# Side-chain recognition between a minibinder and tRNA-specific adenosine deaminase 2

The target is tRNA-specific adenosine deaminase 2 from Gnathostomata.

Target sequence: MTEEIQNWMHKAFQMAQDALNNGEVPVGCLMVYDNQVVGKGRNEVNETKNATRHAEMVAIDQVLDWCEKNSKKSRDVFENIVLYVTVEPCIMCAGALRLLKIPLVVYGCRNERFGGCGSVLNVAGDNIPDTGTEFKYIGGYQAEKAVELLKTFYKQENPNAPRSKVRKKE

Starting minibinder sequence: RSFLSFEKMFQLLVNLLKKYPVSDDEDGEEFKVDVGGRSATYKVKKKDIKEAELIVANFEDYLNEQLEYEKKLNQ

Predicted starting complex, target first:
């Protein structure tokens, strides 16, 4: 169990490192179904000039493609996925995960500014009408590594970054 | 092939704001969301307005950028 989680998280961190190397916020993730990676993602916000292209959203689109190619009903697949992600999903992504009825999210560090799994709002666990199914989440896996990647990104100039709405601390 | 269309994102925003119900016997303030030509109005308790504004602010750029993306796909 612990070694399996460490192996999946290691691969998610490789995706986060890839994001860092490409001028993106270093968030990476895997969607695992039946002990198989069926979707993986890293932030593509700057590359696509689309603020919605967080790692989780990229991975979701890959799972949908995988389901189509493998003649699987996406609902059946998503309801049996575990998401491994290096940073706590934001409010938007947590909402998407609810709609898909993903049962479990394992994450690295908290997302103090935008987190939807308890840091800012508990979208994962709250009673929200007409918004899929609440999901369980477990955080803290290699949280220090996740924070160090984020710190490295924010020290660099990012020549490919579009303008983003990052709330400044007062 | 994107899971979150503009319509799904707007509906998600609308549903998240339903976290703040105001019963018939409670004071509430009108709270209007107007993004990308879509609008919705709620009653929200005064104490919850800042959290509701945070949710809208979190989604506003996403909605506007997704709408522009979908317009390009239809050209």

All the complexes described here are computed models, and every binding outcome is a prediction drawn from them, not a measurement.

## The binder's second helix and N-terminal loop

When Tyr62Trp is introduced into the starting design, the complex with the target is predicted to be weaker. Tyr62, on the binder's second helix, lies against target Ala51, Thr52, His54 and Met92. Tryptophan keeps only Met92 from that group and meets target Ile91 and Phe114 instead. The binder shifts, making some new contacts but losing the salt bridge from its Arg1 to target Glu68 and the hydrogen bond from its Phe3 backbone to target Asp61. The larger indole ring may not fit without displacing the rest of the binder. The starting design remains the running best.

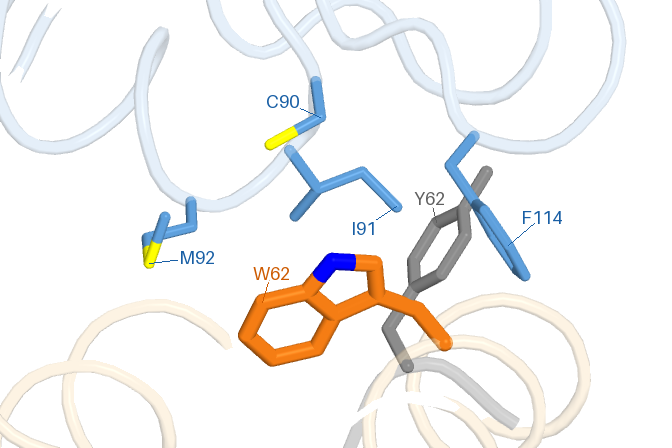
Tyr62Trp beside target Cys90, Ile91, Met92 and Phe114, with the old binder laid onto the new pose, the old side chain in gray, the new one in orange and target residues in blue. The close-ups each come from a single predicted structure, whose polar contacts are dashed; the text goes by what most predictions agree on, which may be fewer bonds.

When Arg1Leu is introduced into the running best, predicted binding holds steady. Arg1, in the binder's N-terminal loop, forms salt bridges with target Asp65 and Glu68, whereas leucine only grazes target Asp61. Binder Phe3 also loses touch with target Leu99. The ion pairs appear to contribute little, as is common at a flexible chain end where water competes for the charges. The replacement is not kept.

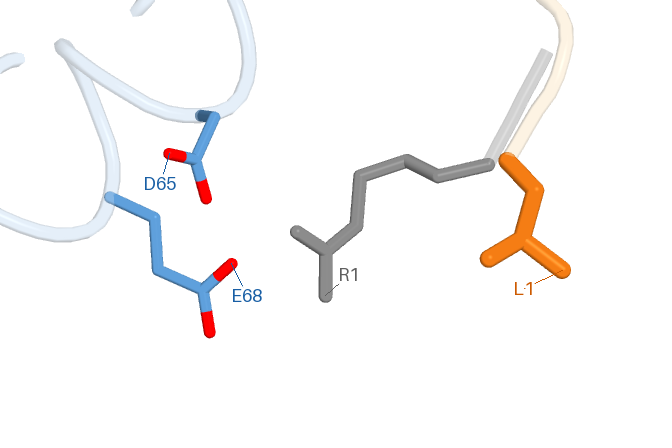
Arg1Leu with target Asp65 and Glu68.

For Leu4Phe, predicted binding to the target is higher. Leu4, in the same loop, rests on target Met57, Met92 and Ala96. Phenylalanine keeps Met57 and Ala96, leaves Met92 and reaches target Ile60 and Leu100, so its broad ring probably covers this nonpolar helical surface more fully. Other contacts adjust: binder Leu12, Ile55 and Asn58 pick up target Ala96, Ile91 and Cys90 respectively, while binder Phe3 gives up target Ala96 and Leu99, and binder Asn15 loses a hydrogen bond to target Thr131. Leu4Phe is carried forward.

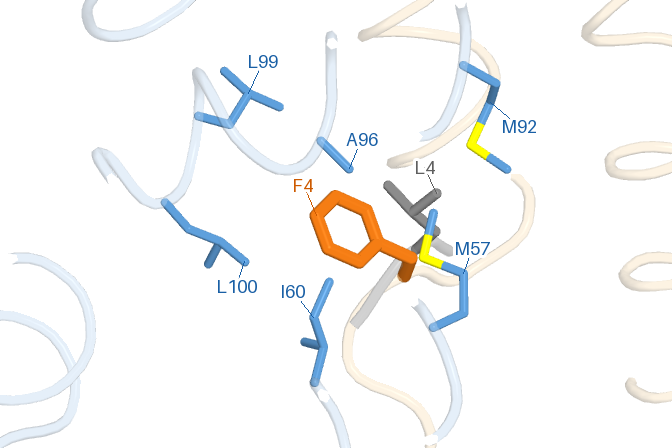
Leu4Phe among target Met57, Ile60, Met92, Ala96, Leu99 and Leu100.

When Leu54Ile is introduced, the modelled complex is weaker. In the running best, Leu54 of the second helix sits against target Ile91, Phe114 and Val120. Isoleucine only brushes Ile91 and Val120, and its neighbours suffer too: binder Ile55 parts from target Ile91, and binder Asn58 from target Phe114. The two isomers are similarly hydrophobic, which points to shape as the cause. Isoleucine branches closer to the backbone and presumably puts less of its bulk where the target can meet it. Leu54 stays.

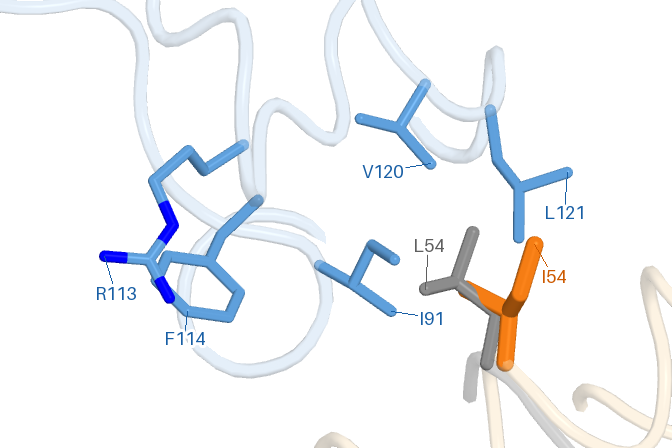
Leu54Ile with target Ile91, Arg113, Phe114, Val120 and Leu121.

## The target's Ile128 loop and Met92 patch

When Leu16Glu is introduced into the running best, predicted binding declines sharply. Leu16, on the binder's first helix, makes a hydrophobic contact with Ile128 in a target loop. The glutamate mutant cannot be placed reliably on the target, so its contacts are unknown. A likely difficulty is the cost of stripping water from a polar group to set it against a nonpolar side chain. The mutant is set aside.

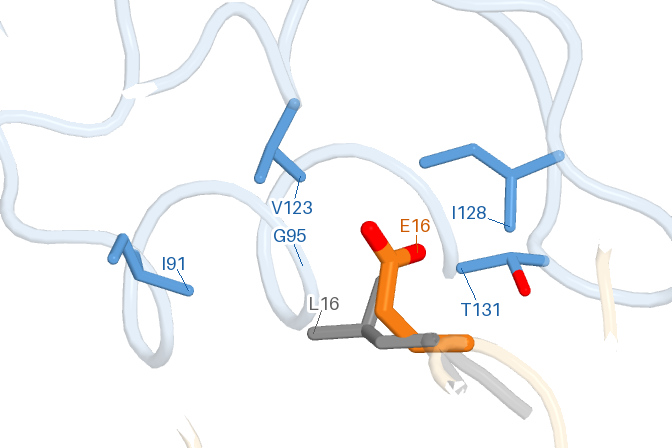
Leu16Glu, laid onto the earlier design's pose, with target Ile91, Gly95, Val123, Ile128 and Thr131.

For Asn15His, computed binding is much lower. Binder Asn15 lies against target Asp130 and forms a hydrogen bond to its backbone. Histidine touches target Ile128, Asp130 and Thr131 and hydrogen-bonds to Thr131 and the backbone of target Pro129, but it does so with the binder in a different pose. These local contacts look reasonable and do not themselves explain the loss. One reading is that the ring cannot reproduce the asparagine's bond in the original arrangement. Asn15 is retained.

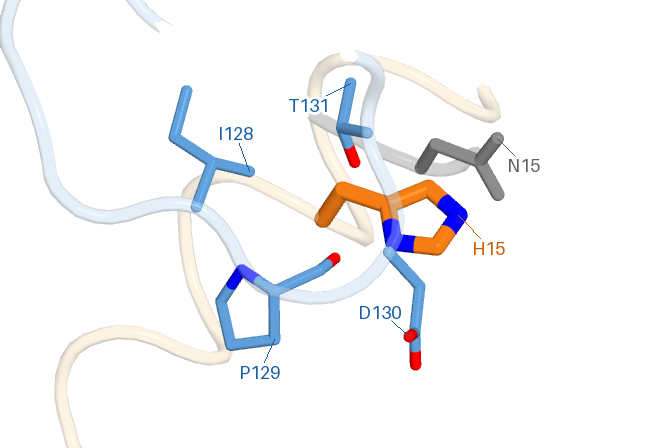
Asn15His beside target Ile128, Pro129, Asp130 and Thr131.

When Tyr62Ile is introduced, the predicted strength of the complex is essentially no different. In the current running best, binder Tyr62 contacts target Arg53, His54 and Met92. Isoleucine keeps His54 and Met92 and lets go of Arg53. This suggests that neither the aromatic ring nor its hydroxyl brings much net benefit here. The running best is unchanged.

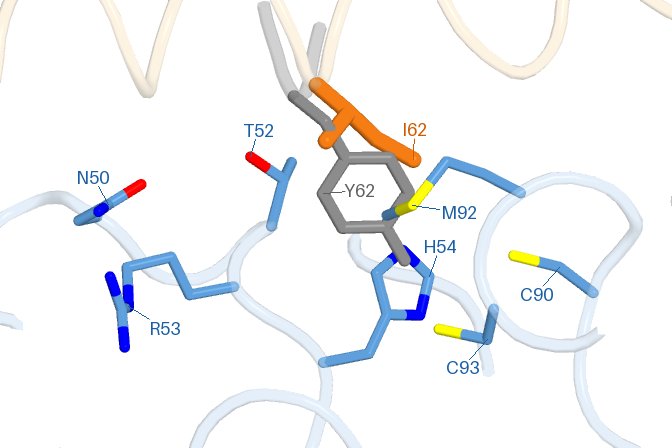
Tyr62Ile near target Thr52, Arg53, His54, Cys90 and Met92.

When Leu16Gln is introduced into the running best, binding is predicted to decline steeply. Where binder Leu16 leans on target Ile128, the glutamine mutant yields no dependable arrangement of the two proteins. Glutamine resembles glutamate in shape but is neutral, so negative charge alone cannot account for both results. The common factor seems to be the exchange of a hydrophobic side chain for a polar one, and leucine stays.

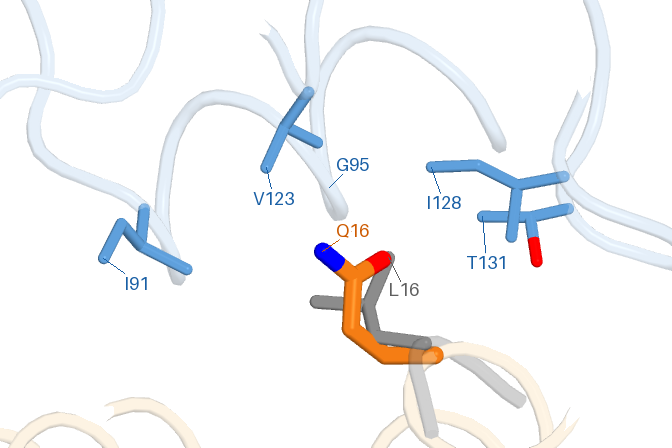
Leu16Gln, laid onto the earlier design's pose, with target Ile91, Gly95, Val123, Ile128 and Thr131.

For Tyr62Gln, modelled binding to the target is higher. Glutamine preserves the tyrosine's contacts with target His54 and Met92 and drops the one with Arg53, while binder Glu65 comes to rest on target Thr52. Isoleucine has the same direct partners without any benefit, so those partners do not explain the gain. A slim, flexible amide may suit a site that mixes polar and nonpolar groups, or may let the neighbouring helical turn settle closer. Tyr62Gln joins Leu4Phe in the running best.

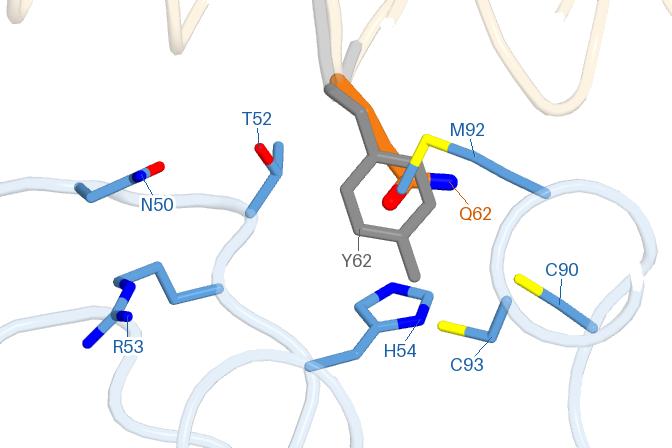
Tyr62Gln near target Thr52, Arg53, His54, Cys90 and Met92.

When Lys19Tyr is introduced, the complex is predicted to be tighter. Lys19, on the binder's first helix, touches target Asp126 and Ile128 and forms a salt bridge with Asp126. Tyrosine gives up the ion pair and lies along target Asp126, Asn127, Ile128 and Pro129. Nearby, binder Tyr20 gains target Leu121, and binder Asn15 recovers its hydrogen bond to target Thr131 while easing away from the side of Asp130. Some packing farther off is lost, including binder Phe3 on target Ile60 and binder Leu12 on target Ala96. Aromatic rings sit well against proline and peptide groups, and this wider coverage of the loop plausibly outweighs the salt bridge. The running best becomes Leu4Phe/Lys19Tyr/Tyr62Gln.

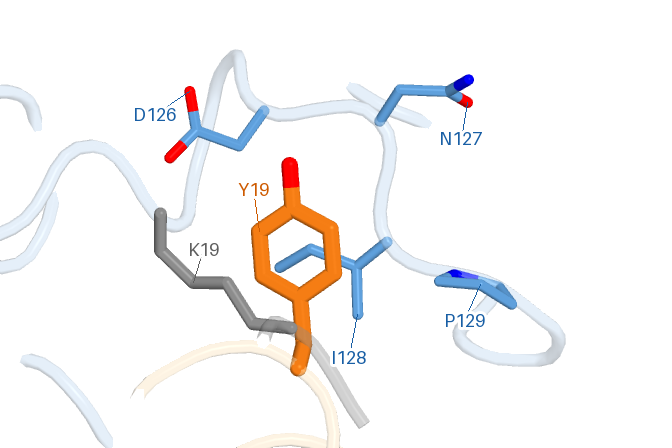
Lys19Tyr with target Asp126, Asn127, Ile128 and Pro129.

When Asn15Ala is introduced into the running best, expected binding falls a long way. The amide of binder Asn15 now hydrogen-bonds to target Thr131 and to the backbone of target Asp130. An alanine side chain can do neither, and the mutant has no well-defined position on the target. Together with the histidine result, this suggests that the site needs a hydrogen-bonding group of a particular size and geometry. Asparagine is kept.

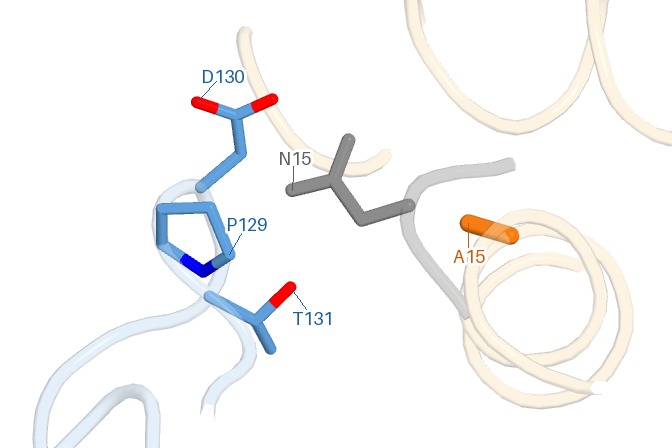
Asn15Ala beside target Pro129, Asp130 and Thr131.

## Along the binder's second helix

For Tyr69Leu, predicted binding is lower. Position 69 lies toward the C-terminal end of the binder's second helix, and neither side chain makes a persistent contact with the target. The contacts therefore offer no explanation, although an effect on the binder's own fold is possible. The replacement is not adopted.

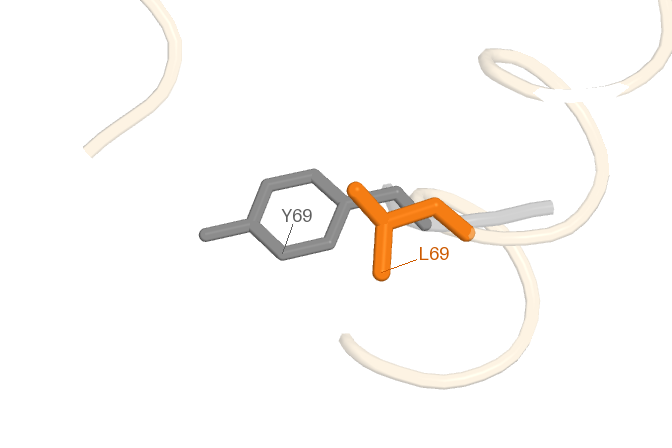
Tyr69Leu, with no target residue close enough to be drawn.

When Gln62Phe is introduced, the modelled complex is about as tight as before. In the running best, binder Gln62 now touches target Met57 and Met92 and hydrogen-bonds to target Arg53. Phenylalanine keeps both methionines and loses the hydrogen bond. Either that bond is worth little or favourable contact between the ring and the methionines makes up for it. In both cases, a polar side chain appears not to be required here. Gln62 remains.

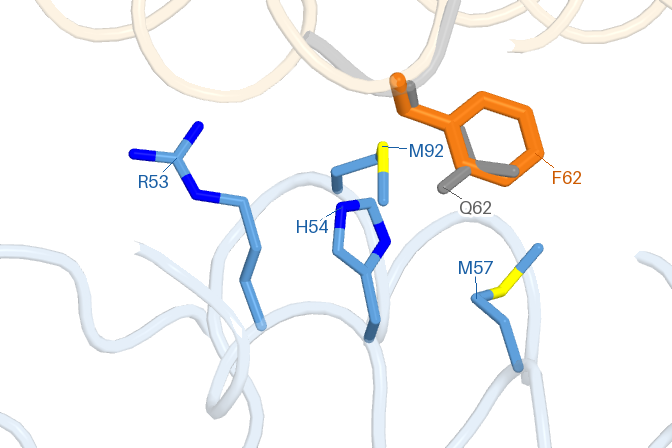
Gln62Phe with target Arg53, His54, Met57 and Met92.

When Leu54Lys is introduced into the running best, computed binding declines greatly. Binder Leu54 nestles against target Ile91 and Phe114, whereas lysine makes only glancing contact with target Val120. The binder shifts, and although its Leu16 gains target Val123, hydrogen bonds are lost from binder Asn15 to target Thr131 and from binder Asn58 to the backbone of target Ile91. A charged side chain probably fits poorly on this hydrophobic patch, and the disturbance reaches both binder helices. The mutant is discarded.

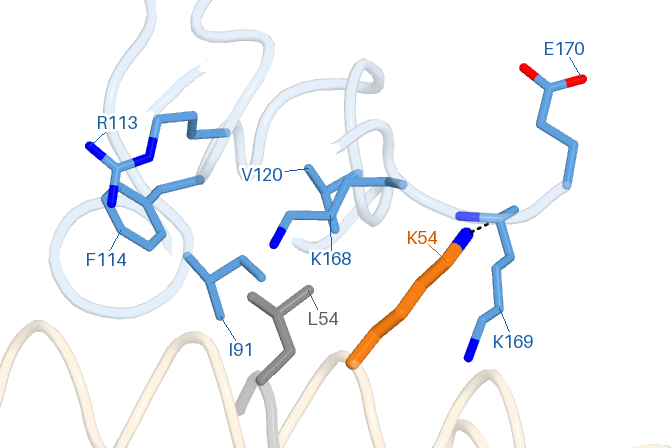
Leu54Lys with target Ile91, Arg113, Phe114, Val120, Lys168, Lys169 and Glu170.

For Leu54Ile, now made in the Leu4Phe/Lys19Tyr/Tyr62Gln background, predicted binding is again lower. Isoleucine keeps the leucine's contact with target Phe114 but not with target Ile91, and binder Asn58 also stops packing against Ile91. New contacts from binder Phe3, Ala57 and Asn58 to target Ile60, Phe114 and Cys90 respectively do not appear to compensate. Every replacement tried at position 54 loosens contact with target Ile91, which suggests that leucine's reach to that residue matters. Leu54 is retained.

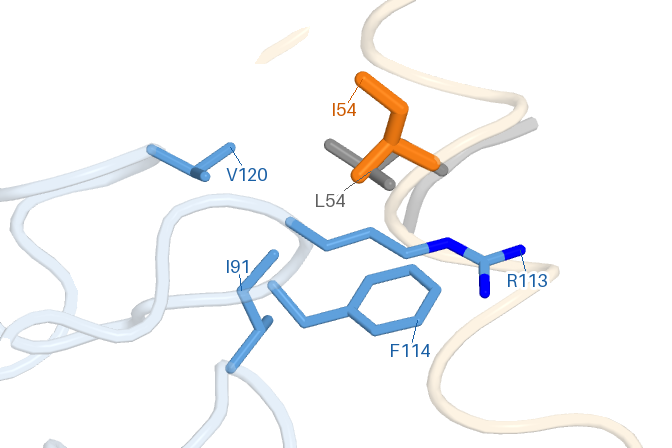
Leu54Ile with target Ile91, Arg113, Phe114 and Val120.

## The interface as a whole

The best design overall is Leu4Phe/Lys19Tyr/Tyr62Gln. It is predicted to bind far better than the starting design, and its interface is modelled with confidence.

Final sequence: RSFFSFEKMFQLLVNLLKYYPVSDDEDGEEFKVDVGGRSATYKVKKKDIKEAELIVANFEDQLNEQLEYEKKLNQ

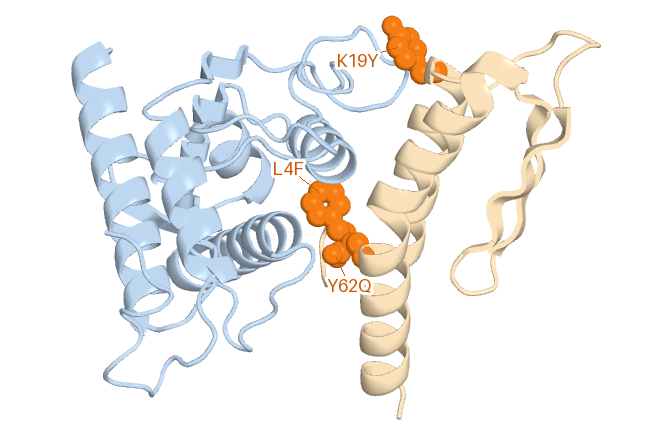
The whole final complex, with the target in pale blue, the binder in pale orange and the side chains that differ from the start (Leu4Phe/Lys19Tyr/Tyr62Gln) as orange spheres.

The predictions favor a binder that meets the target's hydrophobic surfaces with side chains of matching shape. At binder position 4 they prefer phenylalanine to leucine, spread over target Met57, Ile60, Ala96, Leu99 and Leu100. At position 54 they prefer leucine, set against target Ile91 and Phe114. Binder Asn58 adds hydrogen bonds to the backbone of target Ile91 and Met92, and binder Met9 and Phe59 cover Met92, though no mutant tests these positions directly.

Along the target loop from Asp126 to Thr131, the predictions favor a combination on the binder's first helix: asparagine at 15 for hydrogen bonding, hydrophobic leucine at 16 against target Ile128, and tyrosine at 19 lying along the loop. Binder position 62, beside target Met92, is more tolerant, with glutamine and phenylalanine faring about equally, and the charge at position 1 appears dispensable.

The changes to avoid most, on these predictions, are polar or charged side chains at binder position 16, lysine at 54, and exchanging Asn15 for histidine or alanine. Isoleucine at 54, tryptophan at 62 and leucine at 69 carry smaller but clear predicted costs.